Mutating a nanobody against a phosphomethylpyrimidine kinase

The target is a phosphomethylpyrimidine kinase from Nitrososphaerota, possibly a single domain of it, with the sequence: MNLLTIGGSDPSSGAGIQSDIKAFAEFDAYGLTVITAITGQNTTSFGMIEPVSQKILQNQLESITADFKIDGIKIGMVYNSQIIKTLYKQLKK

The starting binder is a nanobody with the sequence: DVQLQASGGGSVQAGGSLRLSCVASQNISDFKAFGWYRQVPGSQRERVALIMYQIPFLAGSVEGRFTISRDNAKNSIYLQMNNLKPEDSAVYYCRALDGTAYWGQGTQVTVSS

The predicted pose of the binder on its target:
């Protein structure tokens, strides 16, 4: 079972795609990621957030969908309207 | 340690329905994920359903027939099984993840043709 998580990168691994990947692995699913933003976080504070460009977002989606059959998708935090439009375009299939 | 009690198994004719329940010994509101697995003798346990937060994922073999849900107020996880087939016969186990993974004891499901 290939499960895709779409969301922010949390360097502390308490949330975001890192937390999702750990849960997928624990339940015997192959986890795939699409990063929508890079964040600076730890367990007590939230620093900077850098949304990814539309170009690299689209490239991530194309790369994963070209190689894997996706059996399920979890969408986390969406950081701006451009990211939403790109996700909608690629995922309406 | 979290203890999980699975129940709701039994015998049913093909095409019938069963609802499995898994009750946790503590508050599950902060748990990240739960799952249902099944096992026939001589085989490995296979995951049939996973719920991560409130988002369900079903194995292809049961998609459209089974539904997983959680009720945080009752500390319970459910597997609704509809249109059951003889190949669904197995011992069903619930599993929970709270940084550490826990298993429930099994409940037998038997589907006769």
């Amino acid at each position: 079972m290939n499960l895709l998580t779409i969301g922010g990168s949390d360097p502390s691994s308490g949330a975001g795609i890192q937390s999702d990947i750990k849960a997928f692995a624990e339940f015997d699913a192959y986890g795939l990621t699409v990063i929508t933003a890079i964040t600076g976080q730890n367990t007590t504070s939230f620093g900077m957030i850098e949304p990814v460009s539309q170009k690299i977002l689209q490239n991530q989606l194309e790369s994963i969908t070209a190689d894997f059959k996706i059996d399920g998708i979890k969408i986390g935090m969406v950081y701006n309207s451009q990211i939403i439009k790109t996700l909608y375009k690629q995922l309406k299939k | 340690d979290v203890q999980l009690q699975a129940s709701g198994g039994g015998s049913v004719q093909a095409g019938g329905s069963l609802r499995l329940s898994c009750v946790a010994s503590q508050n599950i509101s902060d748990f990240k994920a739960f799952g249902w697995y099944r096992q026939v003798p001589g085989s490995q346990r296979e995951r049939v359903a996973l719920i991560m937060y409130q988002i369900p994922f079903l194995a292809g073999s049961v998609e459209g027939r089974f539904t997983i849900s959680r009720d945080n107020a009752k500390n319970s996880i459910y597997l609704q099984m509809n249109n059951l087939k003889p190949e669904d016969s197995a011992v069903y186990y619930c599993r929970a993840l709270d940084g550490t993974a826990y298993w429930g004891q099994g409940t037998q499901v038997t589907v006769s043709s």

The site comprises target residues S19, D20, A23, F24, E26 and F27 in helices, L3, G72, I73, K74 and I75 in strands, and M1, D28 and A29 in loops. Numbering runs sequentially along each chain and follows no antibody scheme. All structures and binding effects described here are computed, and none has been measured. Each trial makes mutations in the parent sequence, meaning the best binder so far, and is compared with it. The first parent is the starting nanobody, for which no reliable binding pose is predicted.

Trial 1 mutates A to I at position 33, in CDR1, and L to D at position 58, in CDR2, and is predicted to bind worse. One side chain grows and the other gains a charge, but neither parent nor variant has a dependable pose, so contacts cannot explain the loss.

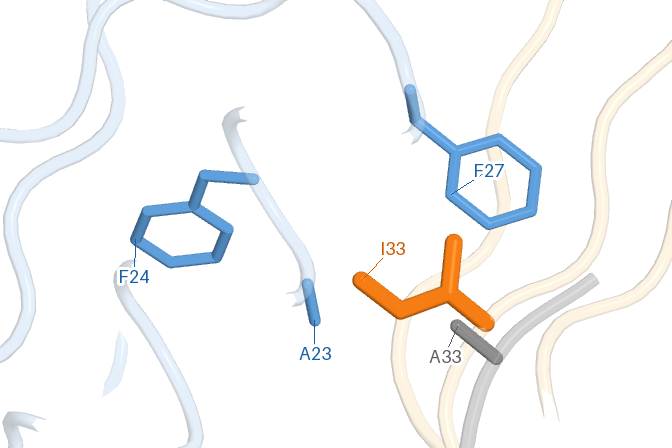
A to I at binder position 33 is shown with target A23, F24 and F27; in the close-ups, old side chains are gray, new ones orange and target residues blue. Each close-up shows one of several predicted models, with close polar atoms joined by dashes; the text follows the consensus of the predictions, so the two can differ.

Trial 2 changes G to L at position 35, in CDR1, and L to I at position 50, in CDR2, for a predicted loss. The mutations add a side chain where there was none and move a branch closer to the backbone. The placement remains too uncertain to interpret, and the starting sequence stays the parent.

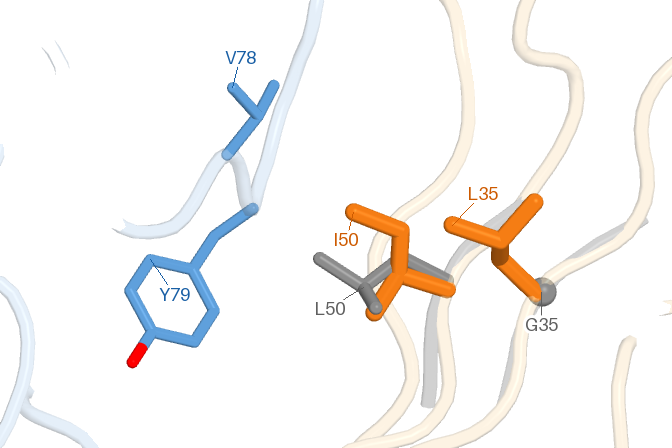
The mutations at binder positions 35 and 50 appear with target V78 and Y79, with the old binder superimposed on the new pose.

In trial 3, L to Y at position 58 and R to K at position 95, in CDR3, are together predicted to stabilize the complex. A defined pose now emerges. Binder K95 forms a salt bridge with target E26, hydrogen-bonds to its backbone and lies against E26 and F27, while binder Y58 only grazes target M1. Lysine suits this spot, with a charged tip for the glutamate and a hydrocarbon stem for the aromatic ring. It is the likelier source of the gain, although the pair is not separated. Both mutations are carried forward.

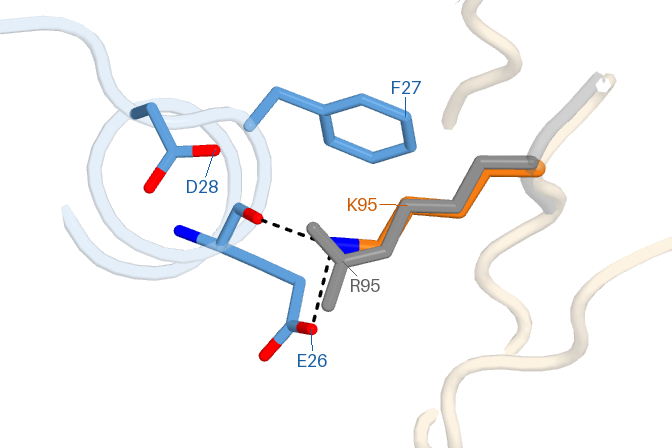
R to K at binder position 95 is drawn beside target E26, F27 and D28.

Trial 4 introduces F to M at position 34, in CDR1, and I to F at position 55, in CDR2, and is predicted to bind better. Position 34 only brushes target F27, before and after. Binder I55 rested on target K74, whereas F55 reaches I75 as well, and binder M52 also comes to rest on K74. The broader ring plausibly covers more of the nonpolar surface along this strand. Both mutations join the parent sequence.

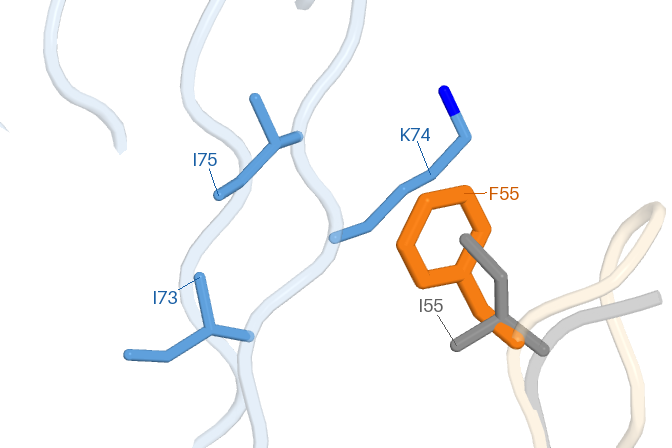
I to F at binder position 55 is shown against target I73, K74 and I75.

Trial 5, with F to P at position 57, in CDR2, and K to Y at position 95, gives a large predicted loss. The variant has no reliable pose. In the parent, binder F57 lies across target M1, L3, G72, I73 and K74, and K95 pairs with target E26. Proline removes the ring and constrains the backbone, while tyrosine cannot form a salt bridge, so either could be responsible.

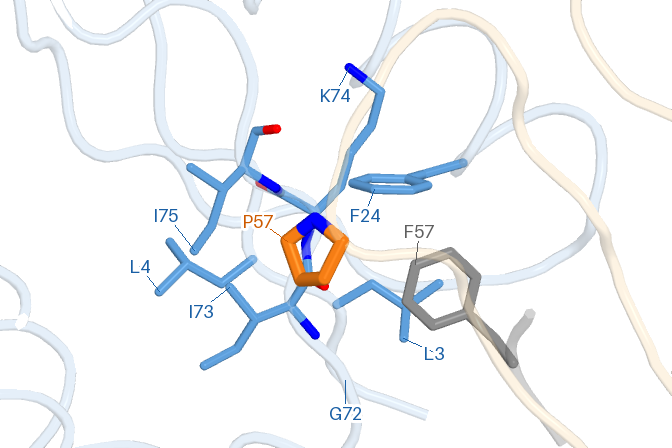
F to P at binder position 57 is shown with target L3, F24 and G72 to I75, with the variant superimposed on the earlier pose.

Trial 6 mutates F to L at position 55 and F to S at position 57, and is predicted to destabilize the complex greatly. Again no pose can be trusted. Both rings that covered target G72 to I75 are gone, and a smaller leucine with a polar serine probably offers too little nonpolar surface in their place. The parent remains that of trial 4.

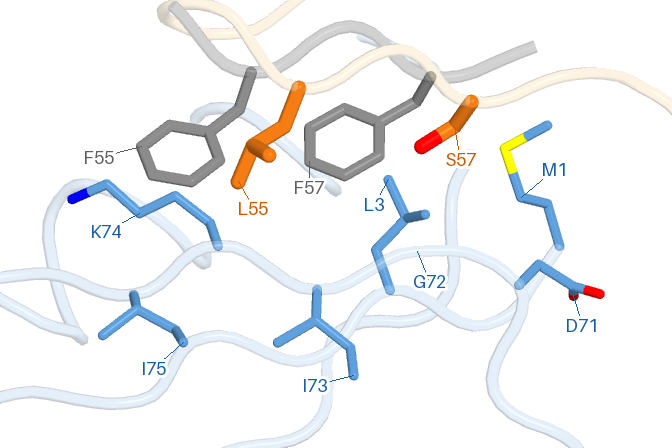
The mutations at binder positions 55 and 57 are drawn with target M1, L3 and G72 to I75.

Trial 7 changes Y to D at position 53 and A to T at position 59, both in CDR2, and yields a predicted gain. Binder Y53 had no consistent contact with the target, but D53 forms a salt bridge with target K74. Position 59 stays at the fringe of target M1. The new charge pair is the more evident explanation, as it engages the tip of a lysine against which the binder already packs. Both mutations are kept in the new parent sequence.

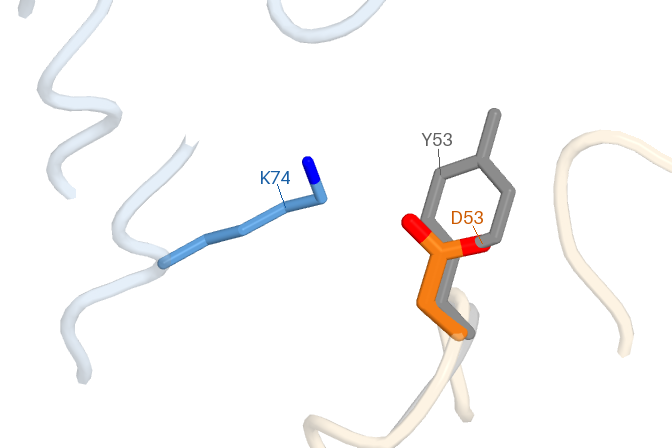
Y to D at binder position 53 is shown beside target K74.

In trial 8, G to K at position 35 and L to I at position 50 are predicted to bind much worse. In the parent, binder L50 rests on target F27 and G35 just reaches the same ring; the variant has no dependable pose. A long, charged side chain may crowd this nonpolar spot, or isoleucine may fit it poorly. Trial 2 also paired I50 with a larger residue at 35, so the two effects cannot be told apart.

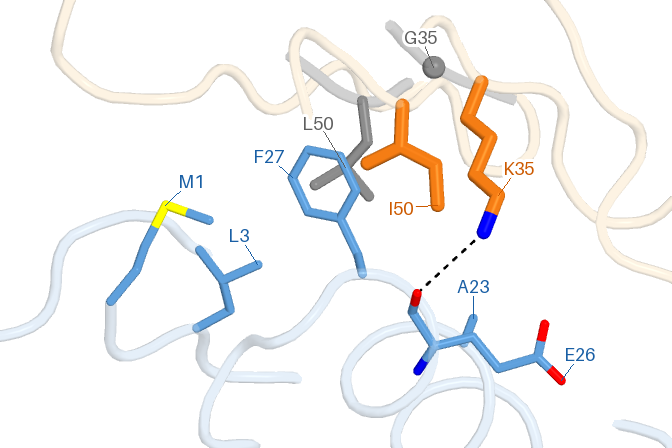
The mutations at binder positions 35 and 50 appear with target M1, L3, A23, E26 and F27.

Trial 9 makes F to V at position 55 and L to I at position 97, in CDR3, with a predicted loss. Binder V55 retains target K74 but no longer reaches I75, while I97 touches target A23, E26 and F27 just as leucine did. Elsewhere, binder F57 gains contact with target F24 and binder K32 stops packing against target D20. The shorter reach at 55 may matter, though a subtler misfit at 97 is possible.

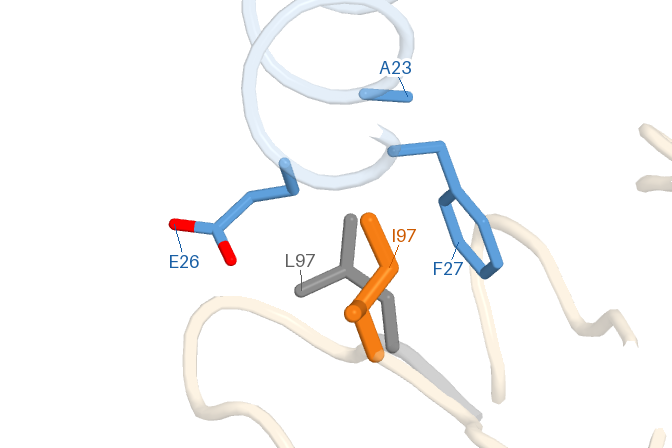
L to I at binder position 97 is drawn with target A23, E26 and F27.

Trial 10 mutates F to A at position 57 and G to S at position 99, in CDR3, and predicted binding is essentially unchanged. Binder F57 covered target L3 and G72 to K74, whereas A57 touches only M1 and L3. However, binder F55 gives up target I75 and takes up L3, F24 and G72, apparently compensating for the missing ring. Position 99 makes no lasting contact in either form. The ring at 57 thus seems dispensable when F55 can stand in, an option absent in trial 6. The parent is retained.

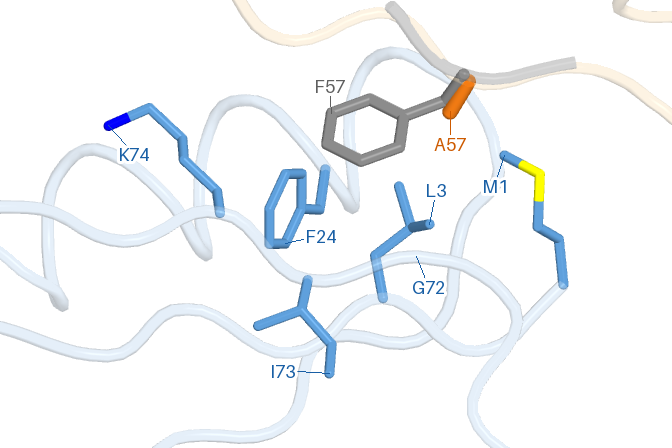
F to A at binder position 57 is shown with target M1, L3, F24 and G72 to K74.

Trial 11 combines F to Y at position 57 with L to I at position 97 and is predicted to destabilize the complex. Binder Y57 keeps target L3, G72 and I73, adds M1, and hydrogen-bonds to the backbone of I73 and K74, but no longer packs against K74. I97 has the same partners as L97. The new hydrogen bonds may not repay the cost of taking a hydroxyl out of water, or the fault may lie with I97, shared with trial 9.

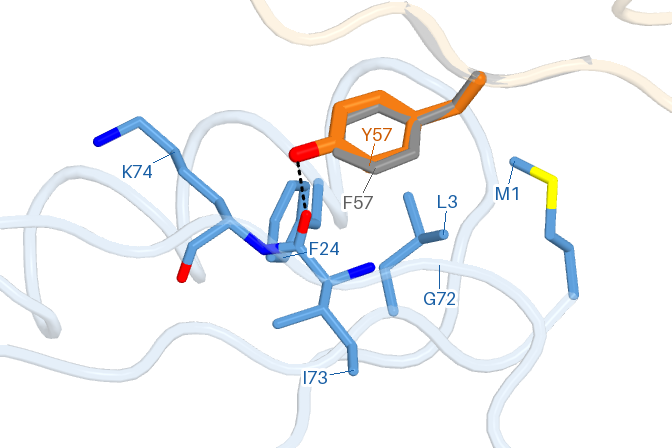
F to Y at binder position 57 appears with target M1, L3, F24 and G72 to K74.

In trial 12, A to V at position 33 and Y to E at position 58 bring a large predicted loss. Binder V33 keeps the alanine's contact with target F27 and adds A23, binder L50 gains target L3, and position 58 still only skims target M1. These contacts do not explain the result. As in trial 1, a larger residue at 33 accompanies an acid at 58, and either could be unfavorable.

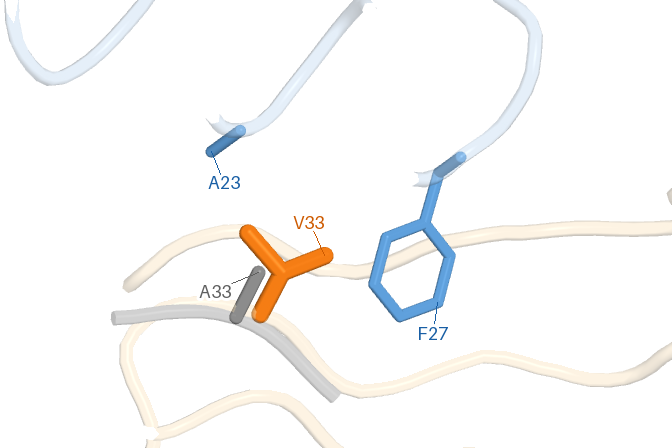
A to V at binder position 33 is drawn beside target A23 and F27.

Trial 13 changes K to Y at position 32, in CDR1, and F to L at position 55, and is predicted to bind worse. Binder K32 lies against target S19, D20 and A23, with a hydrogen bond to S19 and a salt bridge to D20, although it sits near the like charge of target K74. Y32 preserves the packing and hydrogen-bonds to both S19 and D20, but cannot pair charges. Meanwhile, binder L55 misses target I75 and binder F57 loses target K74. Removing the possible repulsion appears not to make up for these losses.

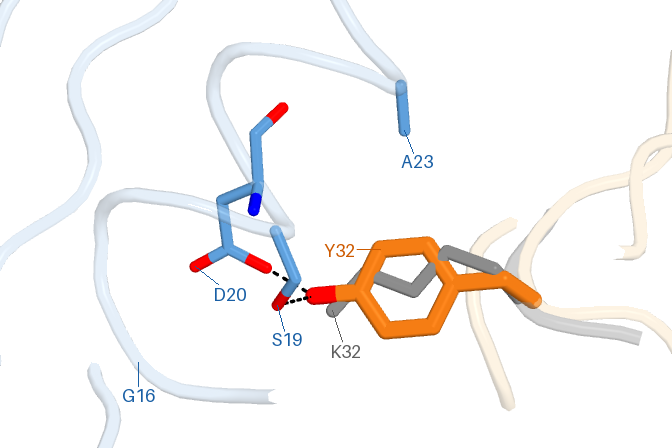
K to Y at binder position 32 is shown with target G16, S19, D20 and A23.

Trial 14, with F to L at position 55 and K to R at position 95, also gives a predicted loss. Binder R95 reproduces the lysine's interactions with target E26 and F27, including the salt bridge. Binder L55 again touches target K74 without reaching I75, and binder M52 loses target A23. The contacts point more toward position 55 than toward 95.

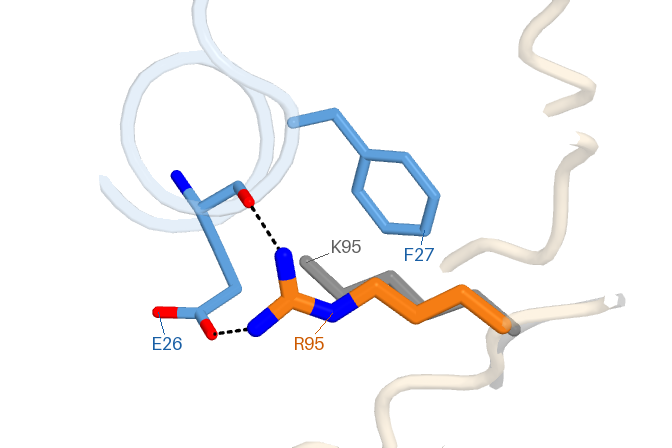
K to R at binder position 95 appears with target E26 and F27.

Trial 15 pairs K to R at position 95 with A to Y at position 101, in CDR3, and is predicted to bind far worse. Binder Y101 rests on target E26, as alanine did. R95 keeps target F27 and the hydrogen bond to the E26 backbone, but loses both the salt bridge and the packing against E26. Since arginine could form that bridge in trial 14, the bulky tyrosine may be disturbing it here.

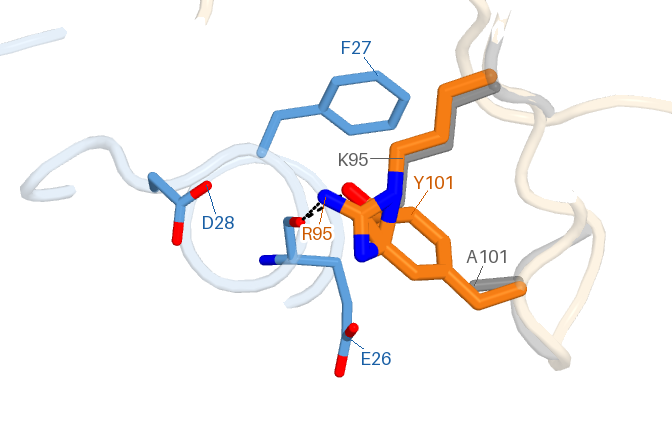
The mutations at binder positions 95 and 101 are drawn with target E26, F27 and D28.

In trial 16, F to A at position 55 and K to M at position 95 are predicted to destabilize the complex severely. No reliable pose remains. Methionine resembles lysine in shape but has no charge for target E26, and alanine offers little surface to target K74 and I75. Weakening both regions at once probably accounts for the size of the loss.

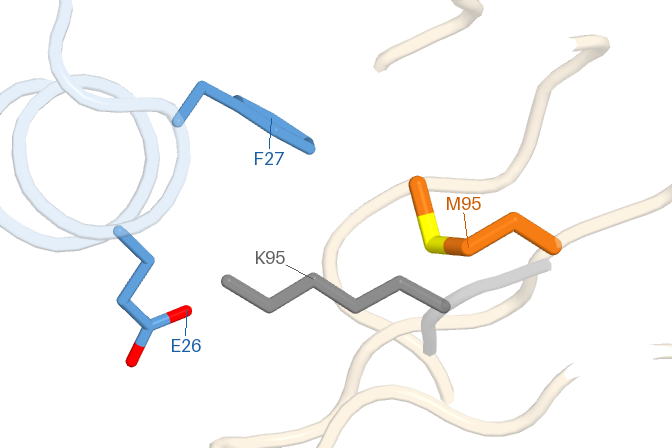
K to M at binder position 95 is shown beside target E26 and F27.

Trial 17 mutates F to I at position 55 and Y to F at position 58, and the result is a predicted loss. Binder I55 keeps target K74 but loses I75, as valine and leucine did, while F58 is as marginal to target M1 as tyrosine was. This mirrors trial 4 and supports a preference for the ring at 55.

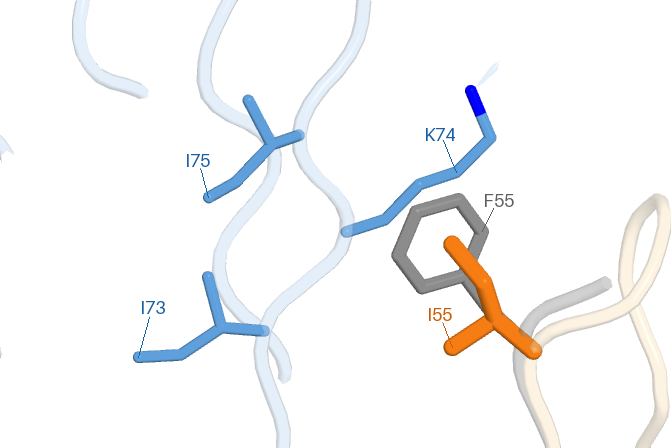
F to I at binder position 55 appears against target I73, K74 and I75.

The best design overall is that of trial 7, which carries M34, D53, F55, Y58, T59 and K95. It is predicted to bind far better than the starting nanobody, with moderate confidence in the modelled interface. Its sequence is: DVQLQASGGGSVQAGGSLRLSCVASQNISDFKAMGWYRQVPGSQRERVALIMDQFPFYTGSVEGRFTISRDNAKNSIYLQMNNLKPEDSAVYYCKALDGTAYWGQGTQVTVSS

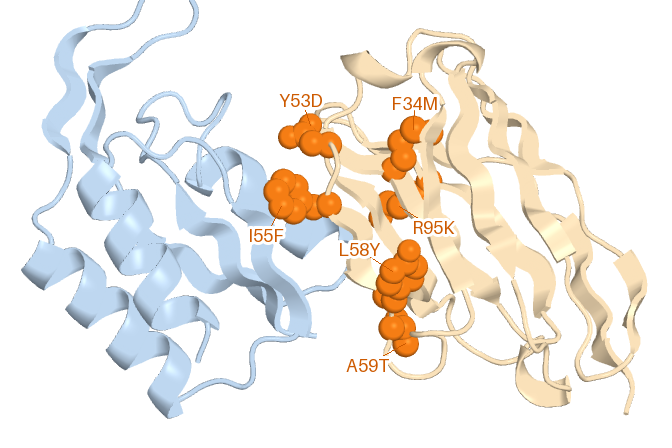
The whole final complex is shown with the target in pale blue, the binder in pale orange and the side chains that differ from the start as orange spheres.

The predictions favor a binder that covers two nonpolar patches on this target and matches the charges beside them. On the helical patch, around target A23, F24 and F27, the packing comes from binder A33, L50, M52 and L97. Framework residues Y37 and R47, which were never varied, also lie against F27 and hydrogen-bond to target D28. On the strand patch, the preferred residue is phenylalanine at binder position 55, reaching target K74 and I75. Binder F57 covers target L3 and G72 to K74, though alanine is tolerated when F55 can compensate. The favored charges are lysine at binder position 95 for target E26, lysine at 32 for target D20, and aspartate at 53 for target K74.

The predictions disfavor smaller aliphatic residues at binder position 55 and uncharged residues at 95, and the pose is lost when either accompanies proline or serine at 57, or when both occur together. Larger side chains at 33, 35 and 101, isoleucine at 50 or 97, tyrosine at 32 or 57, and acids at 58 appear only in variants predicted to bind worse. Because every trial changes two positions, these preferences are inferences from paired mutations, and no residue's effect is established alone.